Client: The target is a RusA family crossover junction endodeoxyribonuclease from Oxalobacteraceae.

Target sequence: MITLTLPIPPTINHYYGQRPRGGQYIKPAGIAFRVAVAEIVAAAQVEPLLGRVSLFAAIHPADRRRQDIDNRAKSLQDALTAAGVWLDDEQIDELHLVRREVVRRGLVRIVITEMKEAA

Starting binder: EEEEEDEEAEEYKEVLGSVIMVIAEYFTSGKVDPKKADRFKKLLELFEKAFEAVEKVEDEDEFEDAFFELDRDVFKDLEKEQ

Predicted complex (target, then binder):
Amino acid sequence: MITLTLPIPPTINHYYGQRPRGGQYIKPAGIAFRVAVAEIVAAAQVEPLLGRVSLFAAIHPADRRRQDIDNRAKSLQDALTAAGVWLDDEQIDELHLVRREVVRRGLVRIVITEMKEAA
Amino acid sequence: EEEEEDEEAEEYKEVLGSVIMVIAEYFTSGKVDPKKADRFKKLLELFEKAFEAVEKVEDEDEFEDAFFELDRDVFKDLEKEQ
Repeated sequence: MITLTLPIPPTINHYYGQRPRGGQYIKPAGIAFRVAVAEIVAAAQVEPLLGRVSLFAAIHPADRRRQDIDNRAKSLQDALTAAGVWLDDEQIDELHLVRREVVRRGLVRIVITEMKEAA
Repeated sequence: EEEEEDEEAEEYKEVLGSVIMVIAEYFTSGKVDPKKADRFKKLLELFEKAFEAVEKVEDEDEFEDAFFELDRDVFKDLEKEQ
């Protein structure tokens, strides 16, 4: 079981951008988040999970603005994949998202659990 | 769509502020690998500089130019490490 506190993920529209001439790039918010997640995961010495996993994410928004609960989930998953928590986010069989109370600046608390017979 | 560009800078500031807070907590908590502690300090300094640079920017084009300069000079090497 892996438990981490991470920065608030950007919404997916602010993680990836599209170049006018074609091709995808990572936007400033995406770069900041991706770098921070990679550094936190490396510092925690998390080894890649190879089996099926369950991802629980408690999202603590920075303010009381209206936001869809799932707009940050893909950014979170992509950053965790890039950080090497698993090889491919296809390994995720369960995704639990909850909105919790506002925290200054925002953050997300995650719990990643290996599933024993998900295949 | 014009509001979306203003949201880009706002979203970046929100994420960056969260990054600074969370990284600072890891740095001060002692939960960081000692070999990574100096790196976290340098990351905090860079993120704080980036936050200050974009906090005063009101124009989305100016914001992107400021960020791309930081990305090229600082964050690019960090991404190569994965």

Consultant: All structures and binding effects here are computed predictions, with no experimental measurement behind them.

Client: The first design changes binder glutamate 7 to valine and valine 22 to phenylalanine. Glu7 grazes target His14, and Val22 rests on target Leu6 and Pro7. What happens?

Consultant: It is predicted to bind worse, so the starting binder remains the parent. Phe22 also reaches target Thr5, Ile40 and Leu107, but binder Ser18 and Ile23 lose some packing. The ring may crowd its neighbours in helix 1, though Val7 could contribute.

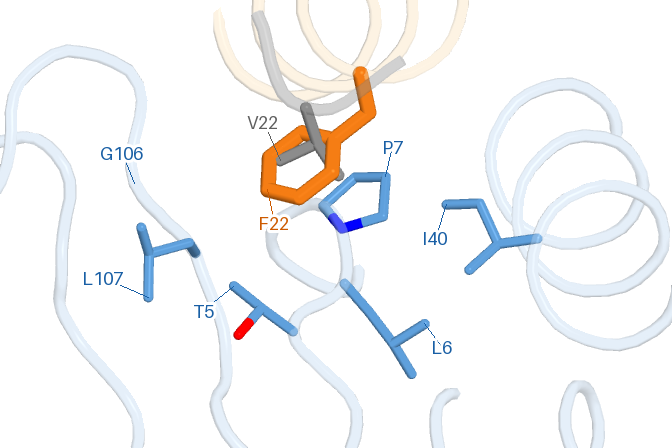
Valine 22 to phenylalanine, with the old side chain gray, the new one orange, and target residues including Leu6, Pro7 and Ile40 blue. The close-ups each come from a single predicted structure, whose polar contacts are dashed; only those that persist from model to model count as bonds in the text.

Client: What about isoleucine 23 to glutamate with phenylalanine 75 to isoleucine? The old residues touch target Ile40 and Ile31, respectively.

Consultant: Predicted binding is about the same, and the parent stays. Glu23 lies against target Ala36, while Ile75 only brushes target Val35. Neither original contact seems essential.

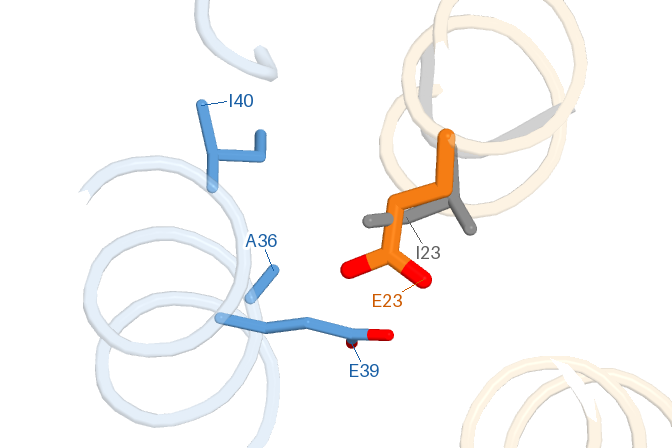
Isoleucine 23 to glutamate, beside target Ala36, Glu39 and Ile40.

Client: And glutamate 5 to tryptophan in helix 1, with valine 32 to isoleucine in a loop? Neither has a lasting target contact.

Consultant: The modelled interaction gets stronger, and this becomes the parent. Neither new residue steadily touches the target, so direct contacts don't explain it. Elsewhere, binder Tyr12, Phe40 and Val74 gain target Ala32, Ile40 and Val35, respectively, perhaps because the helices settle differently.

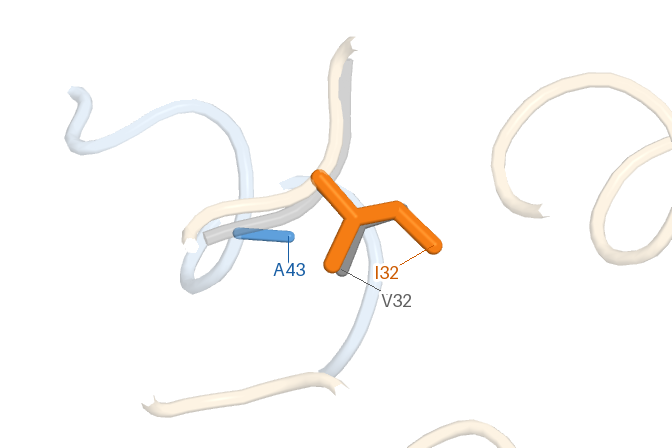
Valine 32 to isoleucine, near target Ala43.

Client: Next is serine 18 to proline with leucine 43 to methionine. Ser18 hydrogen-bonds to the target backbone at Ile8 and Gly106, and Leu43 leans on target Glu39.

Consultant: This is a far poorer predicted binder, and it is dropped. Pro18 touches target Pro7, Ile8 and Arg105 without those hydrogen bonds, while Met43 adds target Val35. Proline has no hydroxyl and tends to distort helices, making it the likelier cause.

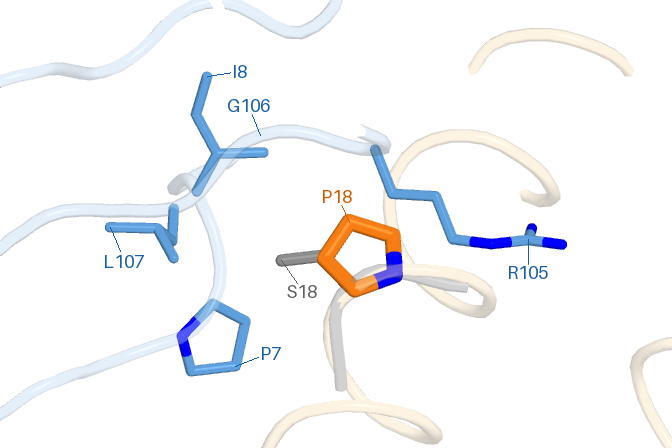
Serine 18 to proline, with target Pro7, Ile8, Arg105 and Gly106.

Client: How about glutamate 14 to phenylalanine and aspartate 33 to lysine? Glu14 touches target Ala62, near the like charge of target Asp63. Asp33, in a loop, hydrogen-bonds to target Gln45.

Consultant: Predicted binding hardly changes, so neither is kept. Phe14 meets target Ile8, Ala62 and Arg72, and Lys33 retains the hydrogen bond. This target patch carries both charges, so removing glutamate may sacrifice attraction along with repulsion.

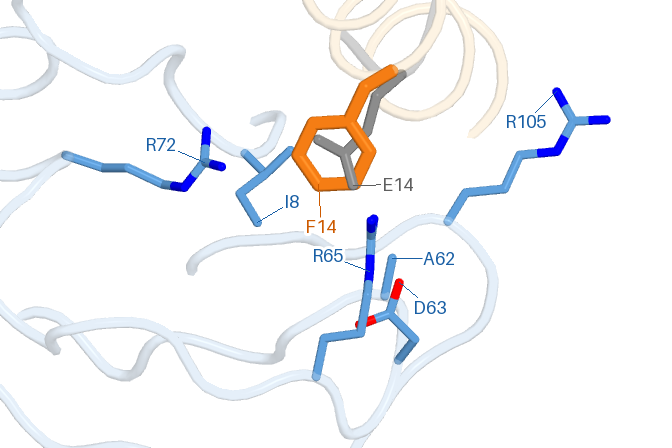
Glutamate 14 to phenylalanine, among target Ile8, Ala62, Asp63 and Arg72.

Client: Take glutamate 11 to alanine with valine 74 to leucine. On the target, Glu11 touches Pro10, His14 and Ala29, hydrogen-bonds to the Thr11 backbone and forms a salt bridge with Arg72. Binder Val74, in helix 3, meets target Val35.

Consultant: The pair is predicted to improve binding and is carried forward. Ala11 keeps only target His14, and Leu74 stays on target Val35. Glutamate's bonds may not repay the cost of shedding water, or leucine may fit its hydrophobic partner better.

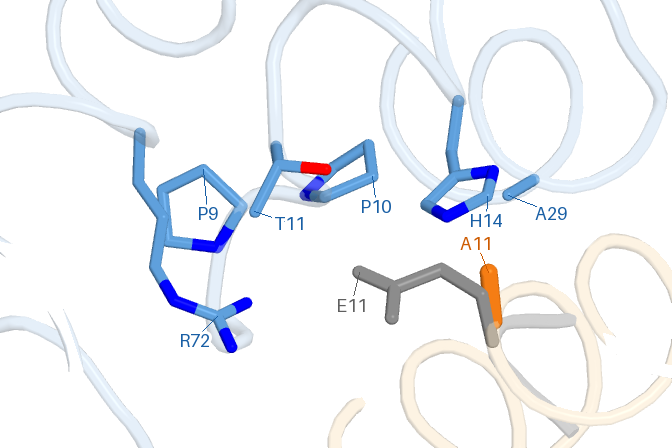
Glutamate 11 to alanine, with target Pro10, Thr11, His14 and Arg72.

Client: What follows from tyrosine 12 to isoleucine and glycine 17 to arginine? Tyr12 covers target Pro28, Ala29 and Ala32, while Gly17 just reaches target Arg105.

Consultant: The design is predicted to bind more weakly, and the parent stands. Ile12 loses target Ala32, and Arg17 lies against target Arg105. Either reduced packing or the adjacent positive charges could be responsible.

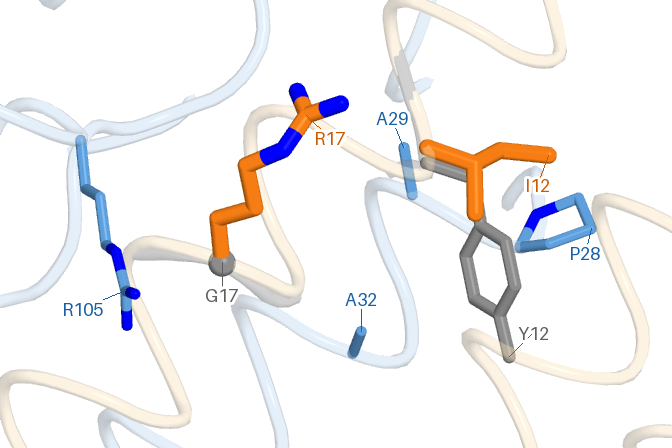
Tyrosine 12 to isoleucine and glycine 17 to arginine, with target Pro28, Ala29, Ala32 and Arg105.

Client: And tryptophan 5 to arginine, with aspartate 65 to alanine in helix 3? Neither consistently touches the target.

Consultant: The modelled interaction gets much weaker, so both are discarded. The replacements make no steady contact either, and binder Tyr12 slipping off target Ala29 explains little. An effect on the binder's own fold is possible.

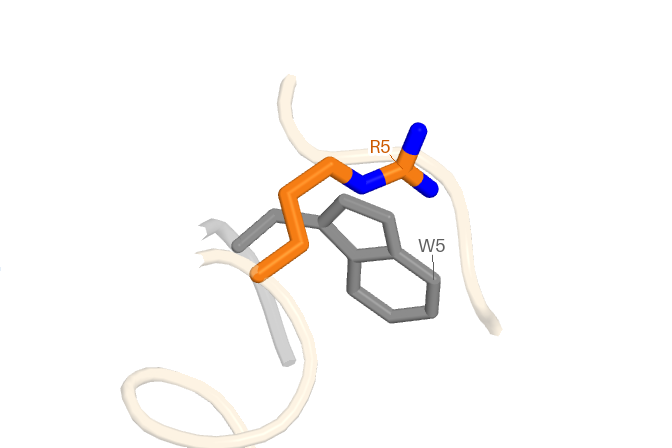
Tryptophan 5 to arginine, with no target residue close enough to draw.

Client: Now phenylalanine 47 to tyrosine and aspartate 77 to histidine. Phe47, in helix 2, sits on target Ala32, and Asp77 has no regular target partner.

Consultant: This design is predicted to bind more tightly and becomes the parent. Tyr47 keeps the packing and hydrogen-bonds to the backbone of target Ala32. That added hydroxyl plausibly helps, although His77, which skims target Glu39, also removes a negative charge near that acid.

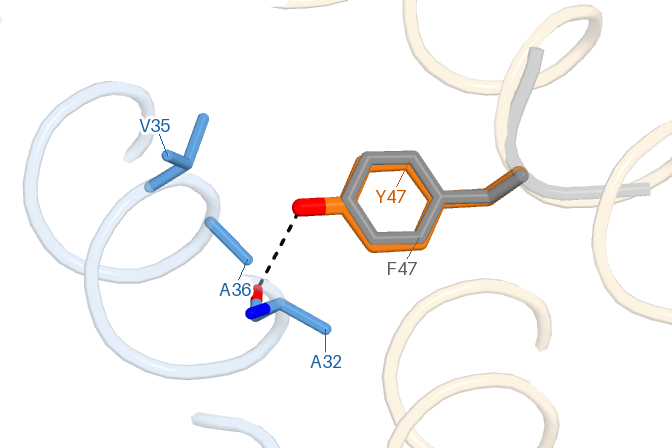
Phenylalanine 47 to tyrosine, beside target Ala32, Val35 and Ala36.

Client: What of lysine 41 to glutamine in helix 2 and aspartate 59 to threonine in a loop? Both lack stable target contacts.

Consultant: Predicted binding stays level, and the parent is retained. The new residues don't engage the target either, probably just exchanging one exposed polar group for another.

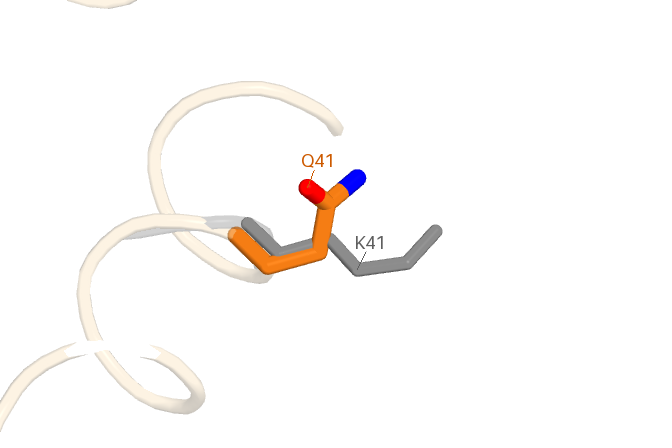
Lysine 41 to glutamine, with no target residue within drawing range.

Client: Consider tyrosine 12 to leucine with phenylalanine 75 to glutamate. Tyr12 still spans target Pro28, Ala29 and Ala32, and Phe75 now has no steady target contact.

Consultant: It is a comparable predicted binder, and is not adopted. Leu12 holds only target Pro28, and Glu75 gains no partner. Binder position 12 apparently tolerates less packing, so the earlier setback there may reflect Arg17, or isoleucine's branching near the backbone, which suits helices less well.

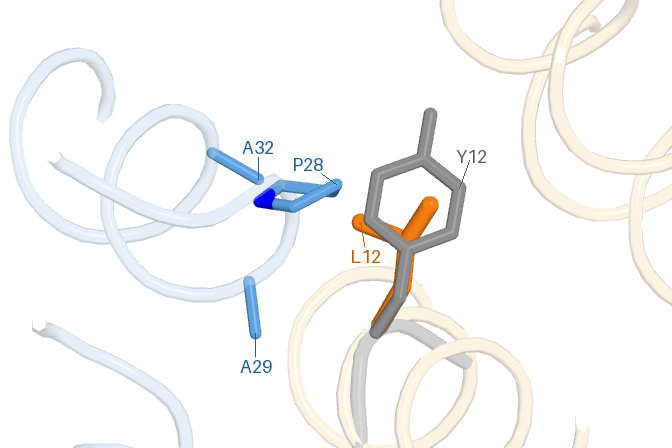
Tyrosine 12 to leucine, near target Pro28, Ala29 and Ala32.

Client: How do serine 18 to isoleucine and phenylalanine 67 to valine fare? Ser18 has its bonds to the target backbone, and Phe67, in helix 3, lies across target Pro28 and Ile31.

Consultant: They are predicted to impair binding and are left behind. Ile18 touches target Pro7, Arg105 and Gly106 without hydrogen bonds, and Val67 loses target Ile31. As with proline, the missing hydroxyl is a likely cost, but the missing ring may matter too.

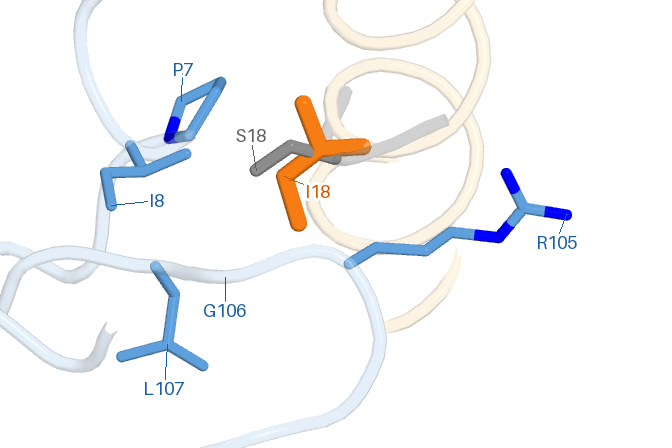
Serine 18 to isoleucine, with target Pro7, Ile8, Arg105 and Gly106.

Client: And phenylalanine 40 to leucine with lysine 76 to isoleucine? Phe40, in helix 2, contacts target Glu39, Ile40 and Ala43. Binder Lys76 has no steady target partner.

Consultant: The modelled interaction is about as strong, so the parent continues. Leu40 only grazes target Glu39 and Ala43, and Ile76 makes no lasting contact. The ring seems dispensable, though binder Tyr47 gaining target Ala36 may compensate.

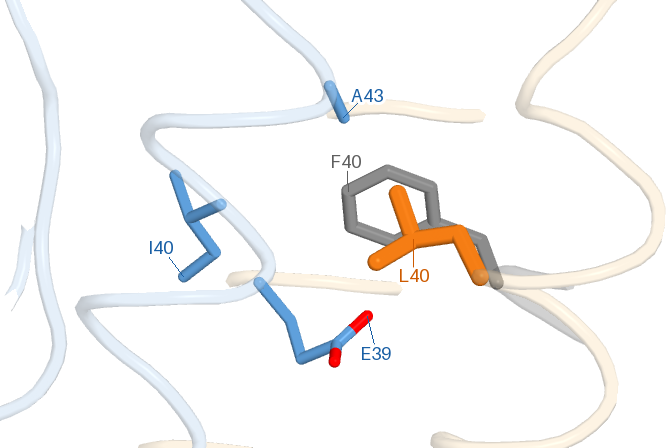
Phenylalanine 40 to leucine, beside target Glu39, Ile40 and Ala43.

Client: What about methionine 21 to leucine and glutamate 25 to threonine, both in helix 1? Met21 lies along target Val103, Arg104, Arg105 and Leu107, and binder Glu25 forms a salt bridge with target Arg109.

Consultant: There is little change in predicted binding, and no change of parent. Leu21 retains only target Arg105, and Thr25 loses the salt bridge. The lost contacts may be too exposed to water to add much.

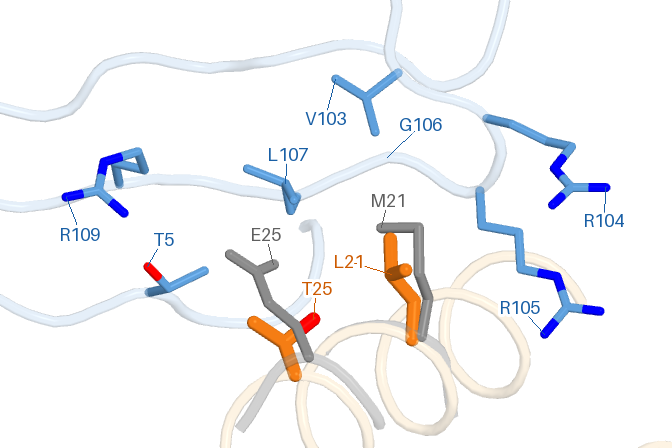
Methionine 21 to leucine and glutamate 25 to threonine, with target Val103 through Leu107 and Arg109.

Client: Then tyrosine 47 to lysine with phenylalanine 67 to alanine? Tyr47 touches and hydrogen-bonds to target Ala32, and Phe67 covers target Pro28 and Ile31.

Consultant: That design is predicted to bind far worse and is set aside. Lys47 scarcely reaches target Ala32 and lacks the hydrogen bond, while Ala67 keeps only target Pro28. This largely nonpolar helix face probably favours broad rings, though the two losses cannot be separated.

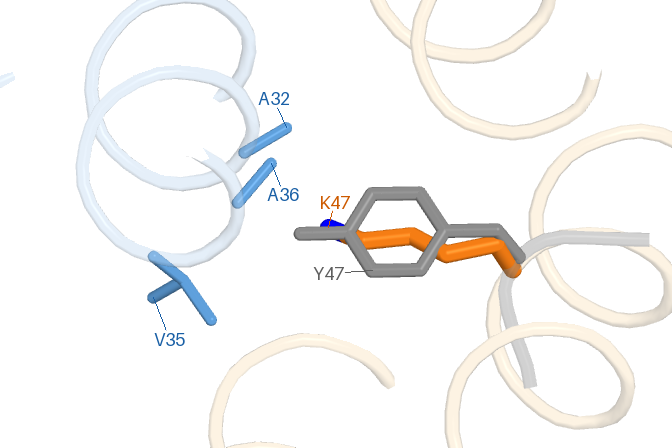
Tyrosine 47 to lysine, near target Ala32, Val35 and Ala36.

Client: And methionine 21 to glutamate with glutamate 25 to methionine? Met21 again starts along the target loop around Arg104, with Glu25 paired to target Arg109.

Consultant: Predicted binding is much the same, leaving the parent in place. Glu21 forms a salt bridge with target Arg104 and touches target Arg105, while Met25 meets target Leu107. Charge pairing and packing seem to trade places evenly.

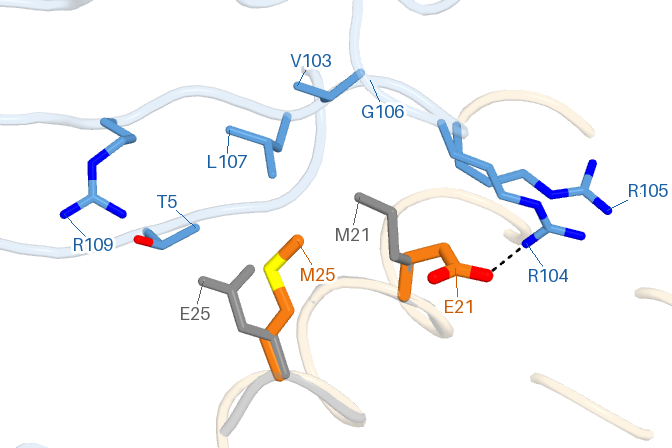
Methionine 21 to glutamate and glutamate 25 to methionine, with target Arg104, Arg105, Leu107 and Arg109.

Client: Which design is best overall?

Consultant: The current parent, which is predicted to bind far better than the start and has a confidently modelled interface. It carries glutamate 5 to tryptophan, glutamate 11 to alanine, valine 32 to isoleucine, phenylalanine 47 to tyrosine, valine 74 to leucine and aspartate 77 to histidine.

Final binder: EEEEWDEEAEAYKEVLGSVIMVIAEYFTSGKIDPKKADRFKKLLELYEKAFEAVEKVEDEDEFEDAFFELDRDLFKHLEKEQ

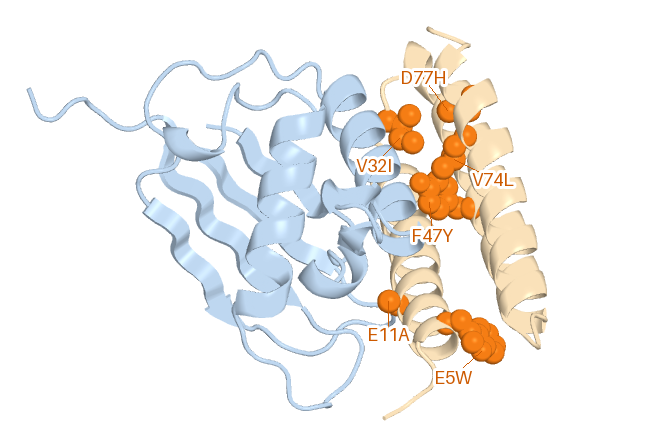
The final complex, with the target pale blue, the binder pale orange and side chains that differ from the start as orange spheres.

Client: So what does this target want from a binder?

Consultant: Along binder helix 1, the predictions favour a small hydrogen-bonding Ser18 against the target backbone at Ile8 and Gly106. Compact valines at binder positions 15, 19 and 22 cover the patch around target Pro7 and Pro10. Binder Glu8 pairs with target His14 and Lys27, and binder Tyr26 bonds to the target's Thr5 backbone, though positions 8, 15, 19 and 26 are untested.

Against the target helix, they favour aromatic Tyr47 on target Ala32, aromatic Phe67 on target Pro28 and Ile31, and aliphatic Leu74 on target Val35. Binder Trp5, Ala11, Ile32 and His77 also accompany predicted gains, while positions 14, 21, 23, 25, 40 and 75 appear tolerant.

The predictions argue against proline or a branched hydrophobe at binder position 18, a large ring at 22, arginine at 5 or 17, and removing the rings at 47 and 67. Since every edit comes paired with another, each single-position preference remains an inference.